Q: The target is the PadR N-terminal domain-containing transcription regulator of a Bacteroidetes bacterium: MSTKSLTGASITAVILSILQNGDSYGYDIISQVRERSGSQIEWKAGSLYPVMHRMQTNGWIEDYWLEPEGERRRRYYRITEKGRTALAQERQKWMMFHNILVGLWGDTGPVPEAS

The starting nanobody, numbered sequentially along its chain, is: QVQLVESGGGPVEAGGSLRLSCAASGRTSDIVAMAWFRQAPGKEREFLSVLYLGINKTSIADSVKGRFTMSRDPAKITVYLQMNGLKPEDTAVYYCAALTPGRISRVTRPESYADWGQGTQVTVSS

Co-folded model of the target and the binder:
């Protein structure tokens, strides 16, 4: 599944969730998504960085340069307080949809098995 | 603005151990890394170790590797320097420093750090 298969809101929530767990850089973010999706989602840098740029413009993330001892100098990103607020709002929307769907599925009994 | 307070220094016999603490307060949300330096009389500040808060990684200078270990309290912005096998040449004022975001951050250079503690004296007797 490519970045083109996801909505912008979904991509943003994934990135903010990753950064909420620790600061990271672009290639590491791509690697984490690949690993967590069992290689079903393979983001490309050319698709990721425009999203990251918009998130910076919105004030949800910020960057800094860091050269950890014995490692390459990289552009790290961290979630801001505004970004944490944006993530919380997105989670709230997902929980609302989840509750609506679970209620509707419960009203019709067990979920039919897909063919 | 970040305030840093070191503690745990004092006199110790050669071969002994000390554990230094550095507590950060104030505007701590901007801190990227916390580091330990020391300054012996007549010498320049020497980098000892750094803990990168955002990426959960620690680095330690070769000169003290194997004897000194840096760690953190996950519940608060406090870092520790465990010093084992202390020698008279370890006698110095030990400083805690905090790195905040900047355009270029060279973690082993004192000039990269904007916030410093007042230091804690460690004196190793033979």
């Amino acid at each position: 599944m490519s970045t083109k298969s996801l909505t912008g809101a979904s991509i943003t929530a994934v990135i903010l969730s990753i950064l909420q767990n620790g600061d990271s850089y672009g290639y590491d973010i791509i690697s984490q998504v690949r690993e967590r999706s069992g290689s079903q989602i393979e983001w490309k840098a050319g698709s990721l960085y425009p999203v990251m740029h918009r998130m910076q413009t919105n004030g949800w993330i910020e960057d800094y340069w860091l050269e950890p001892e014995g490692e390459r100098r990289r552009r790290y990103y961290r979630i801001t307080e505004k970004g944490r607020t944006a993530l919380a709002q997105e989670r709230q929307k997902w929980m609302m949809f989840h509750n609506i769907l679970v209620g509707l599925w419960g009203d019709t009994g067990p979920v039919p098995e897909a063919s | 603005q970040v305030q840093l307070v070191e503690s745990g220094g004092g006199p110790v016999e050669a071969g002994g151990s000390l554990r230094l603490s550095c507590a950060a307060s104030g505007r701590t949300s901007d801190i990227v890394a916390m580091a330990w330096f020391r300054q012996a009389p007549g010498k320049e500040r020497e980098f000892l170790s750094v803990l990168y808060l955002g990426i959960n990684k620690t680095s330690i200078a070769d000169s003290v590797k194997g004897r000194f270990t840096m760690s953190r309290d996950p519940a608060k912005i406090t870092v520790y320097l465990q010093m084992n096998g202390l020698k008279p040449e370890d006698t110095a004022v030990y400083y805690c420093a905090a790195l905040t975001p900047g355009r270029i951050s060279r973690v082993t250079r004192p000039e990269s750090y904007a916030d410093w503690g007042q230091g804690t004296q460690v004196t190793v007797s033979s």

Where does it sit?

A: On a patch of strands and loops. CDR1 and CDR3 meet target Tyr64, while CDR2 reaches target Leu66, Pro68, Tyr76 and the acidic Asp23, Glu69 and Glu71. All structures here, and the binding outcomes scored from them, are computed rather than measured.

Q: What does I31P do in CDR1, where Ile31 makes a backbone hydrogen bond to target Arg78?

A: It is predicted to boost binding, giving the new working design. Pro31 has no steady partner, but the nanobody shifts. Its Val32 now meets target Asp23 and its Ile55 meets target Ser24 and Tyr25, while CDR2 loses hydrogen bonds to target Asp23 and Glu69. Proline may help by restricting the loop's shape.

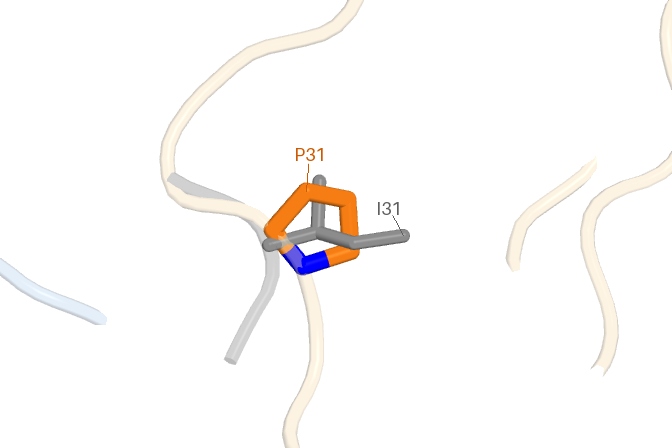
I31P, with the old binder overlaid on the new pose, the old side chain gray and the new orange; target residues, blue elsewhere, are too distant to draw. Each close-up shows one of several predicted models, with close polar atoms joined by dashes; the description keeps to bonds found in a majority of the models.

Q: And V32I, Y52M and R106K? Val32 touches target Asp23 and Tyr64, Tyr52 rests on target Leu66, and Arg106 in CDR3 forms a salt bridge with target Glu67.

A: This design is superior by the score, so all three carry forward. The pose shifts again: Ile32 keeps target Tyr64, Met52 covers target Leu66 and Pro68, and Lys106 touches target Glu67 without the salt bridge. Backbone hydrogen bonds link binder Asp30 to target Arg78 and binder Gly54 to target Asp23. Flexible methionine may suit the nonpolar patch, though no substitution is isolated.

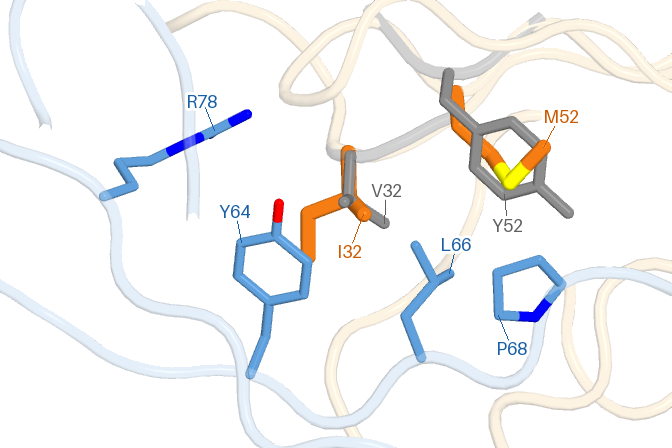
V32I and Y52M near target Tyr64, Leu66, Pro68 and Arg78, with the old binder overlaid on the new pose.

Q: What about S29T, G54R and S105R? Ser29 grazes target Arg78, Gly54 bonds to target Asp23, and Ser105 lies against target Trp65 and Leu66 while pairing backbones with target Glu67.

A: By the model, it is far less likely to bind. Thr29 only brushes target Glu81. Arg54 gains a salt bridge to target Asp23 but approaches the target's positive Arg78. Arg105 keeps the backbone bond and loses the packing, and binder Val107 loses its backbone bond to target Glu67. Repulsion and crowding may both contribute.

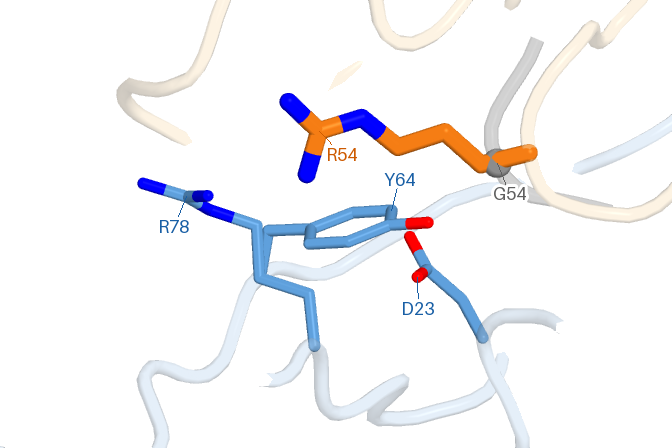
G54R beside target Asp23, Tyr64 and Arg78.

Q: How do S29V, P31L and K106L fare? Ser29 and Pro31 skim target Arg78, and Lys106 leans on target Glu67.

A: They are predicted to diminish binding sharply. No reliable pose emerges, so contacts cannot explain it, though losing proline's rigidity might matter.

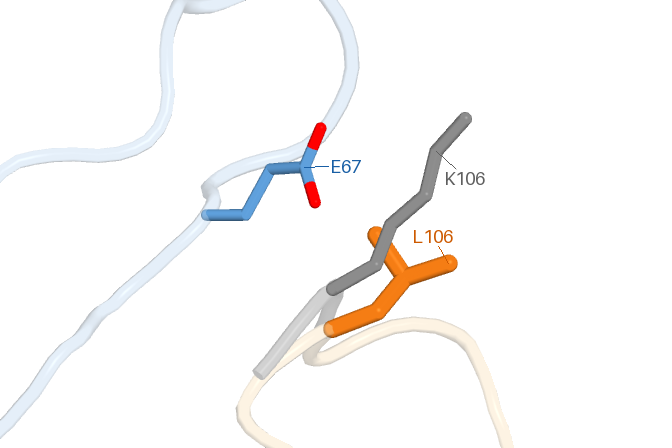
K106L beside target Glu67.

Q: And I32M alone, where Ile32 rests on target Tyr64?

A: That is far inferior by the score, and the nanobody cannot be placed with confidence. This position may need a compact, branched side chain rather than a long, flexible one.

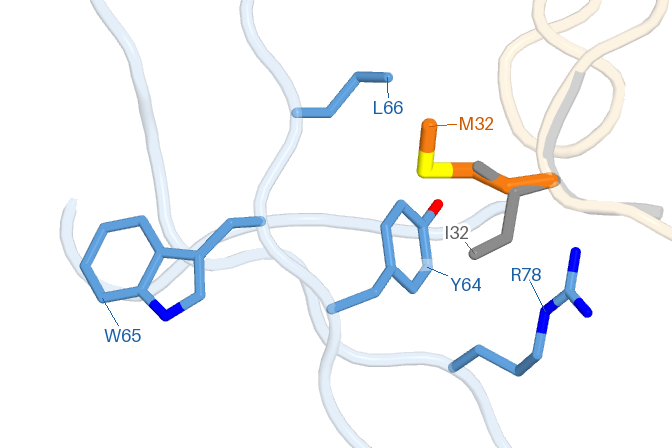
I32M overlaid on the earlier pose, near target Tyr64, Trp65, Leu66 and Arg78.

Q: What happens with D30N and I55A? Asp30 has its backbone bond to target Arg78, and Ile55 sits against target Asp23 and Tyr76.

A: The model makes this design much less likely to bind, and its placement is uncertain. Alanine may leave a gap where isoleucine packs, but the lost charge at position 30 could also count.

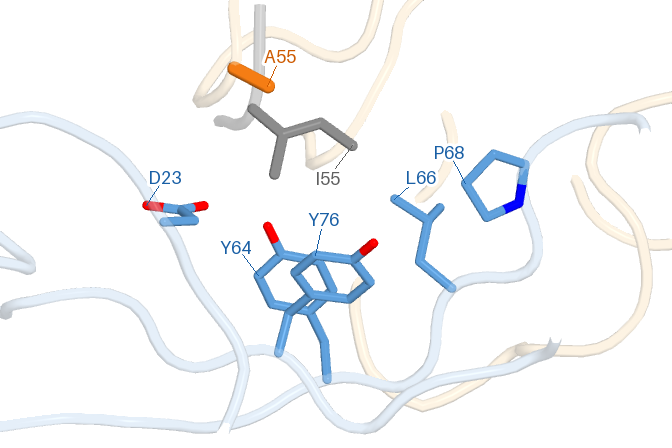
I55A overlaid on the earlier pose, near target Asp23, Tyr64 and Tyr76.

Q: What of S29E with G102P? Ser29 hardly reaches target Arg78, and Gly102 in CDR3 has no steady partner.

A: The pair is predicted to diminish binding greatly, leaving no trustworthy pose to interpret. Proline might distort CDR3, since glycine allows backbone shapes that proline forbids.

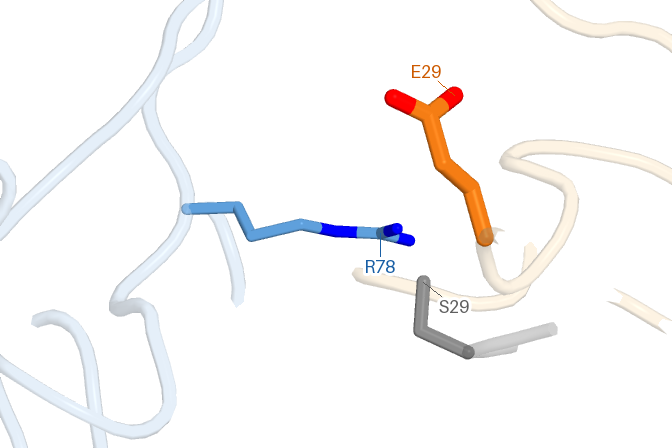
S29E overlaid on the earlier pose, near target Arg78.

Q: And I55L with K57R in CDR2? Ile55 touches target Asp23 and Tyr76, and Lys57 forms a salt bridge with target Glu71.

A: This one is more likely to bind, by the model, and becomes the working design. Both residues keep the same partners, so the contacts do not explain the gain. Leucine's shape or arginine's broader charged group may fit more closely.

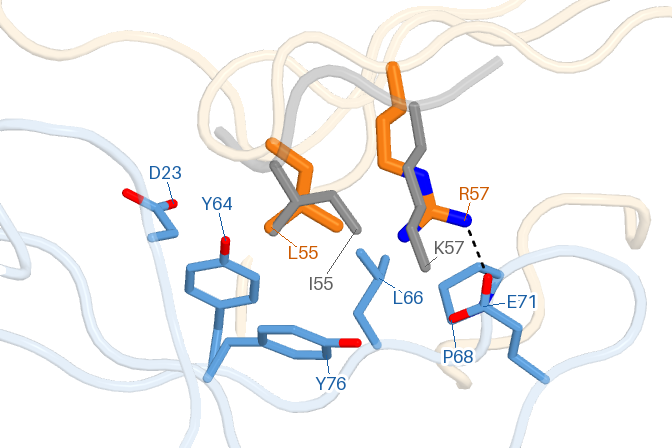
I55L and K57R with target residues including Asp23, Glu71 and Tyr76.

Q: How about L55M, S59T and T108V? Leu55 meets target Asp23 and Tyr76, while Ser59 grazes target Glu69 and Thr108 in CDR3 rests on it.

A: By the score, the result is far inferior. Met55 keeps target Tyr76 but loses target Asp23, and the other two keep their contacts. The cost may lie in poorer packing, or in removing Thr108's hydroxyl beside an acid.

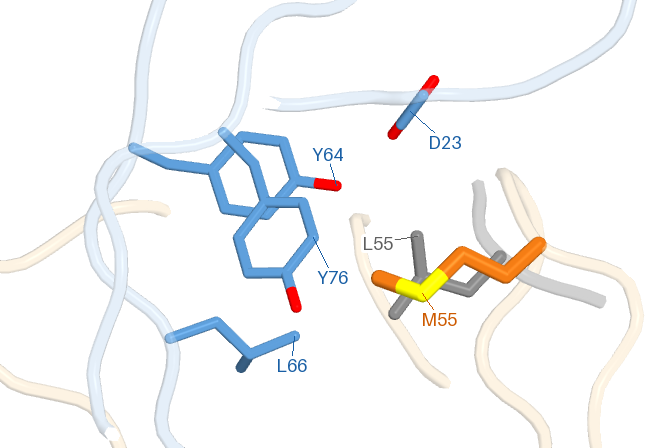
L55M among target Asp23, Tyr64, Leu66 and Tyr76.

Q: What do I32G and L55Y do? Ile32 now covers target Tyr64 and Leu66, and Leu55 covers target Asp23 and Tyr76.

A: They are predicted to diminish binding steeply. Gly32 makes only faint contact, and Tyr55 lies against target Tyr25, Arg74 and Tyr76. The nanobody shifts, bringing CDR1 onto target Asn21 and breaking the backbone bonds from its Asp30 to target Arg78 and its Gly54 to target Asp23. Removing bulk in one place and adding it in another probably unseats it.

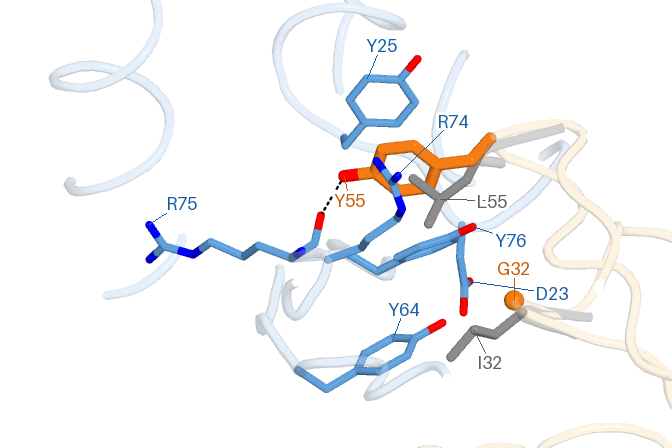
L55Y and I32G near target Asp23, Tyr25, Tyr64, Arg74 and Tyr76, with the old binder overlaid on the new pose.

Q: And D30N with L55I? Asp30 bonds to target Arg78, and Leu55 touches target Asp23 and Tyr76.

A: This design is far less likely to bind, by the model. Those contacts all persist and offer no explanation. Asp30's charge may complement target Arg78, or leucine may fit better than isoleucine.

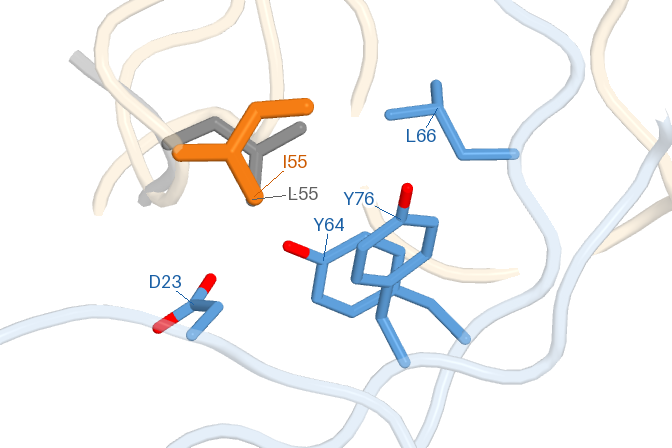
L55I among target Asp23, Tyr64, Leu66 and Tyr76.

Q: What about L55Y, S105V and T108A? Leu55 has those same partners, and Thr108 touches target Glu69. Ser105 contacts target Trp65, Leu66 and Glu67, and also hydrogen-bonds to target Arg73.

A: A large drop in binding is predicted, with no dependable pose. Tyrosine may be too bulky, and the other substitutions strip hydroxyls from beside charged target residues.

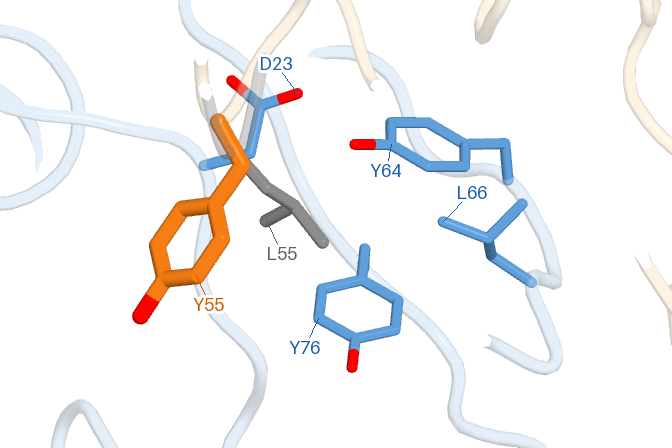
L55Y overlaid on the earlier pose, near target Asp23, Tyr64, Leu66 and Tyr76.

Q: And I32F, L55R and S105N? The old residues touch target Tyr64 and Leu66, target Asp23 and Tyr76, and target Trp65 to Glu67 plus Arg73, respectively.

A: The score rates this design far inferior, and no convincing pose appears. Each new side chain is larger, so crowding is plausible.

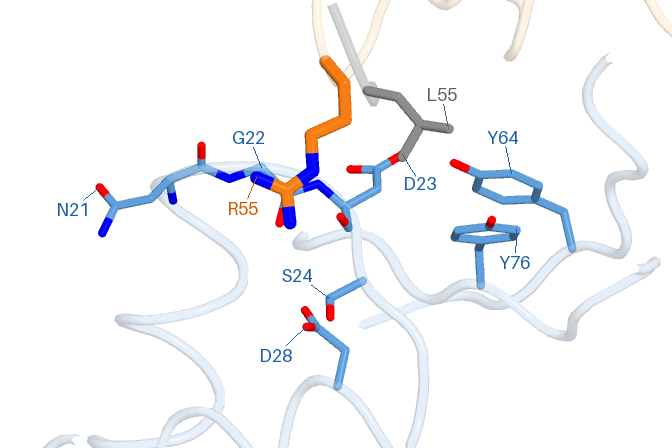
L55R overlaid on the earlier pose, near target Asp23, Asp28, Tyr64 and Tyr76.

Q: How do S29D and S59T fare? Ser29 now has no steady contact, and Ser59 just brushes target Glu69.

A: They are predicted to diminish binding, plainly but not drastically. Thr59 settles against target Glu69, while Asp29 lies near target Glu62, where like charges probably repel.

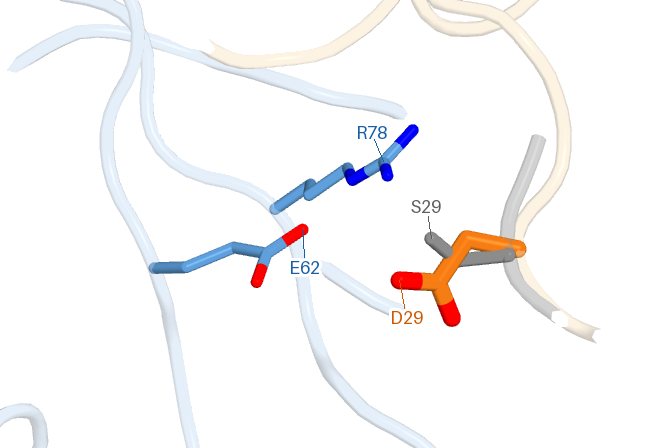
S29D near target Glu62 and Arg78.

Q: What of I32M with T108S? Ile32 rests on target Tyr64 and Leu66, and Thr108 on target Glu69.

A: The design is much less likely to bind, by the model. Ser108 hydrogen-bonds to target Glu69, but Met32 keeps only target Tyr64. Methionine is the likelier cause, since I32M alone also fares badly.

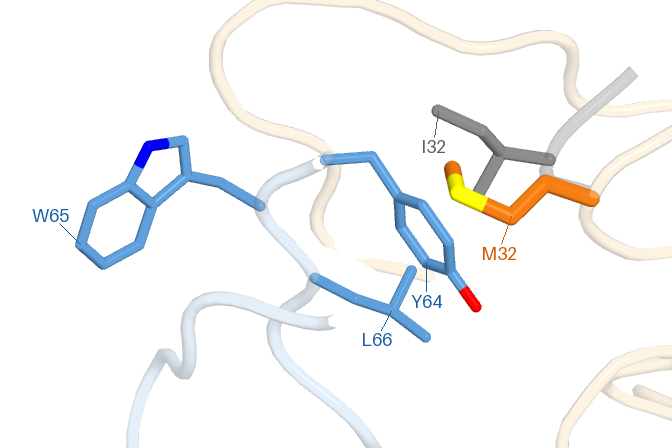
I32M beside target Tyr64, Trp65 and Leu66.

Q: Which design is best overall?

A: The working design carrying I31P, V32I, Y52M, I55L, K57R and R106K, which is far superior to the start by the score and has a confidently predicted interface: QVQLVESGGGPVEAGGSLRLSCAASGRTSDPIAMAWFRQAPGKEREFLSVLMLGLNRTSIADSVKGRFTMSRDPAKITVYLQMNGLKPEDTAVYYCAALTPGRISKVTRPESYADWGQGTQVTVSS

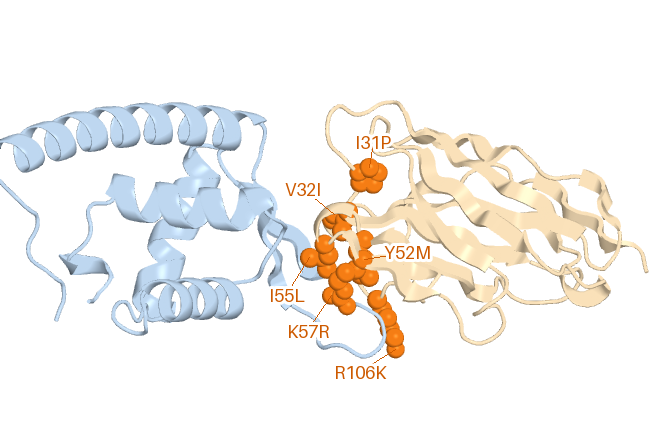
The final complex, with the target pale blue, the binder pale orange and side chains that differ from the start as orange spheres.

Q: So what does this target want from a binder?

A: The predictions favor medium-sized nonpolar side chains at the center: binder Ile32 on target Tyr64 and Leu66, binder Met52 and Val107 on target Leu66 and Pro68, and binder Leu55 on target Asp23 and Tyr76.

Around these, they favor backbone hydrogen bonds from binder Asp30 to target Arg78, binder Gly54 to target Asp23, and binder Ser105 and Val107 to target Glu67. Binder Arg57 supplies a positive charge for target Glu71, binder Lys106 and Thr108 rest on target Glu67 and Glu69, and binder Pro31 probably shapes CDR1.

The clearest thing to avoid is methionine at binder position 32. The predictions also disfavor designs that replace Leu55, enlarge Gly54 or Ser105, neutralize Asp30 or put an acid at position 29, although each of those binder substitutions appears only alongside others.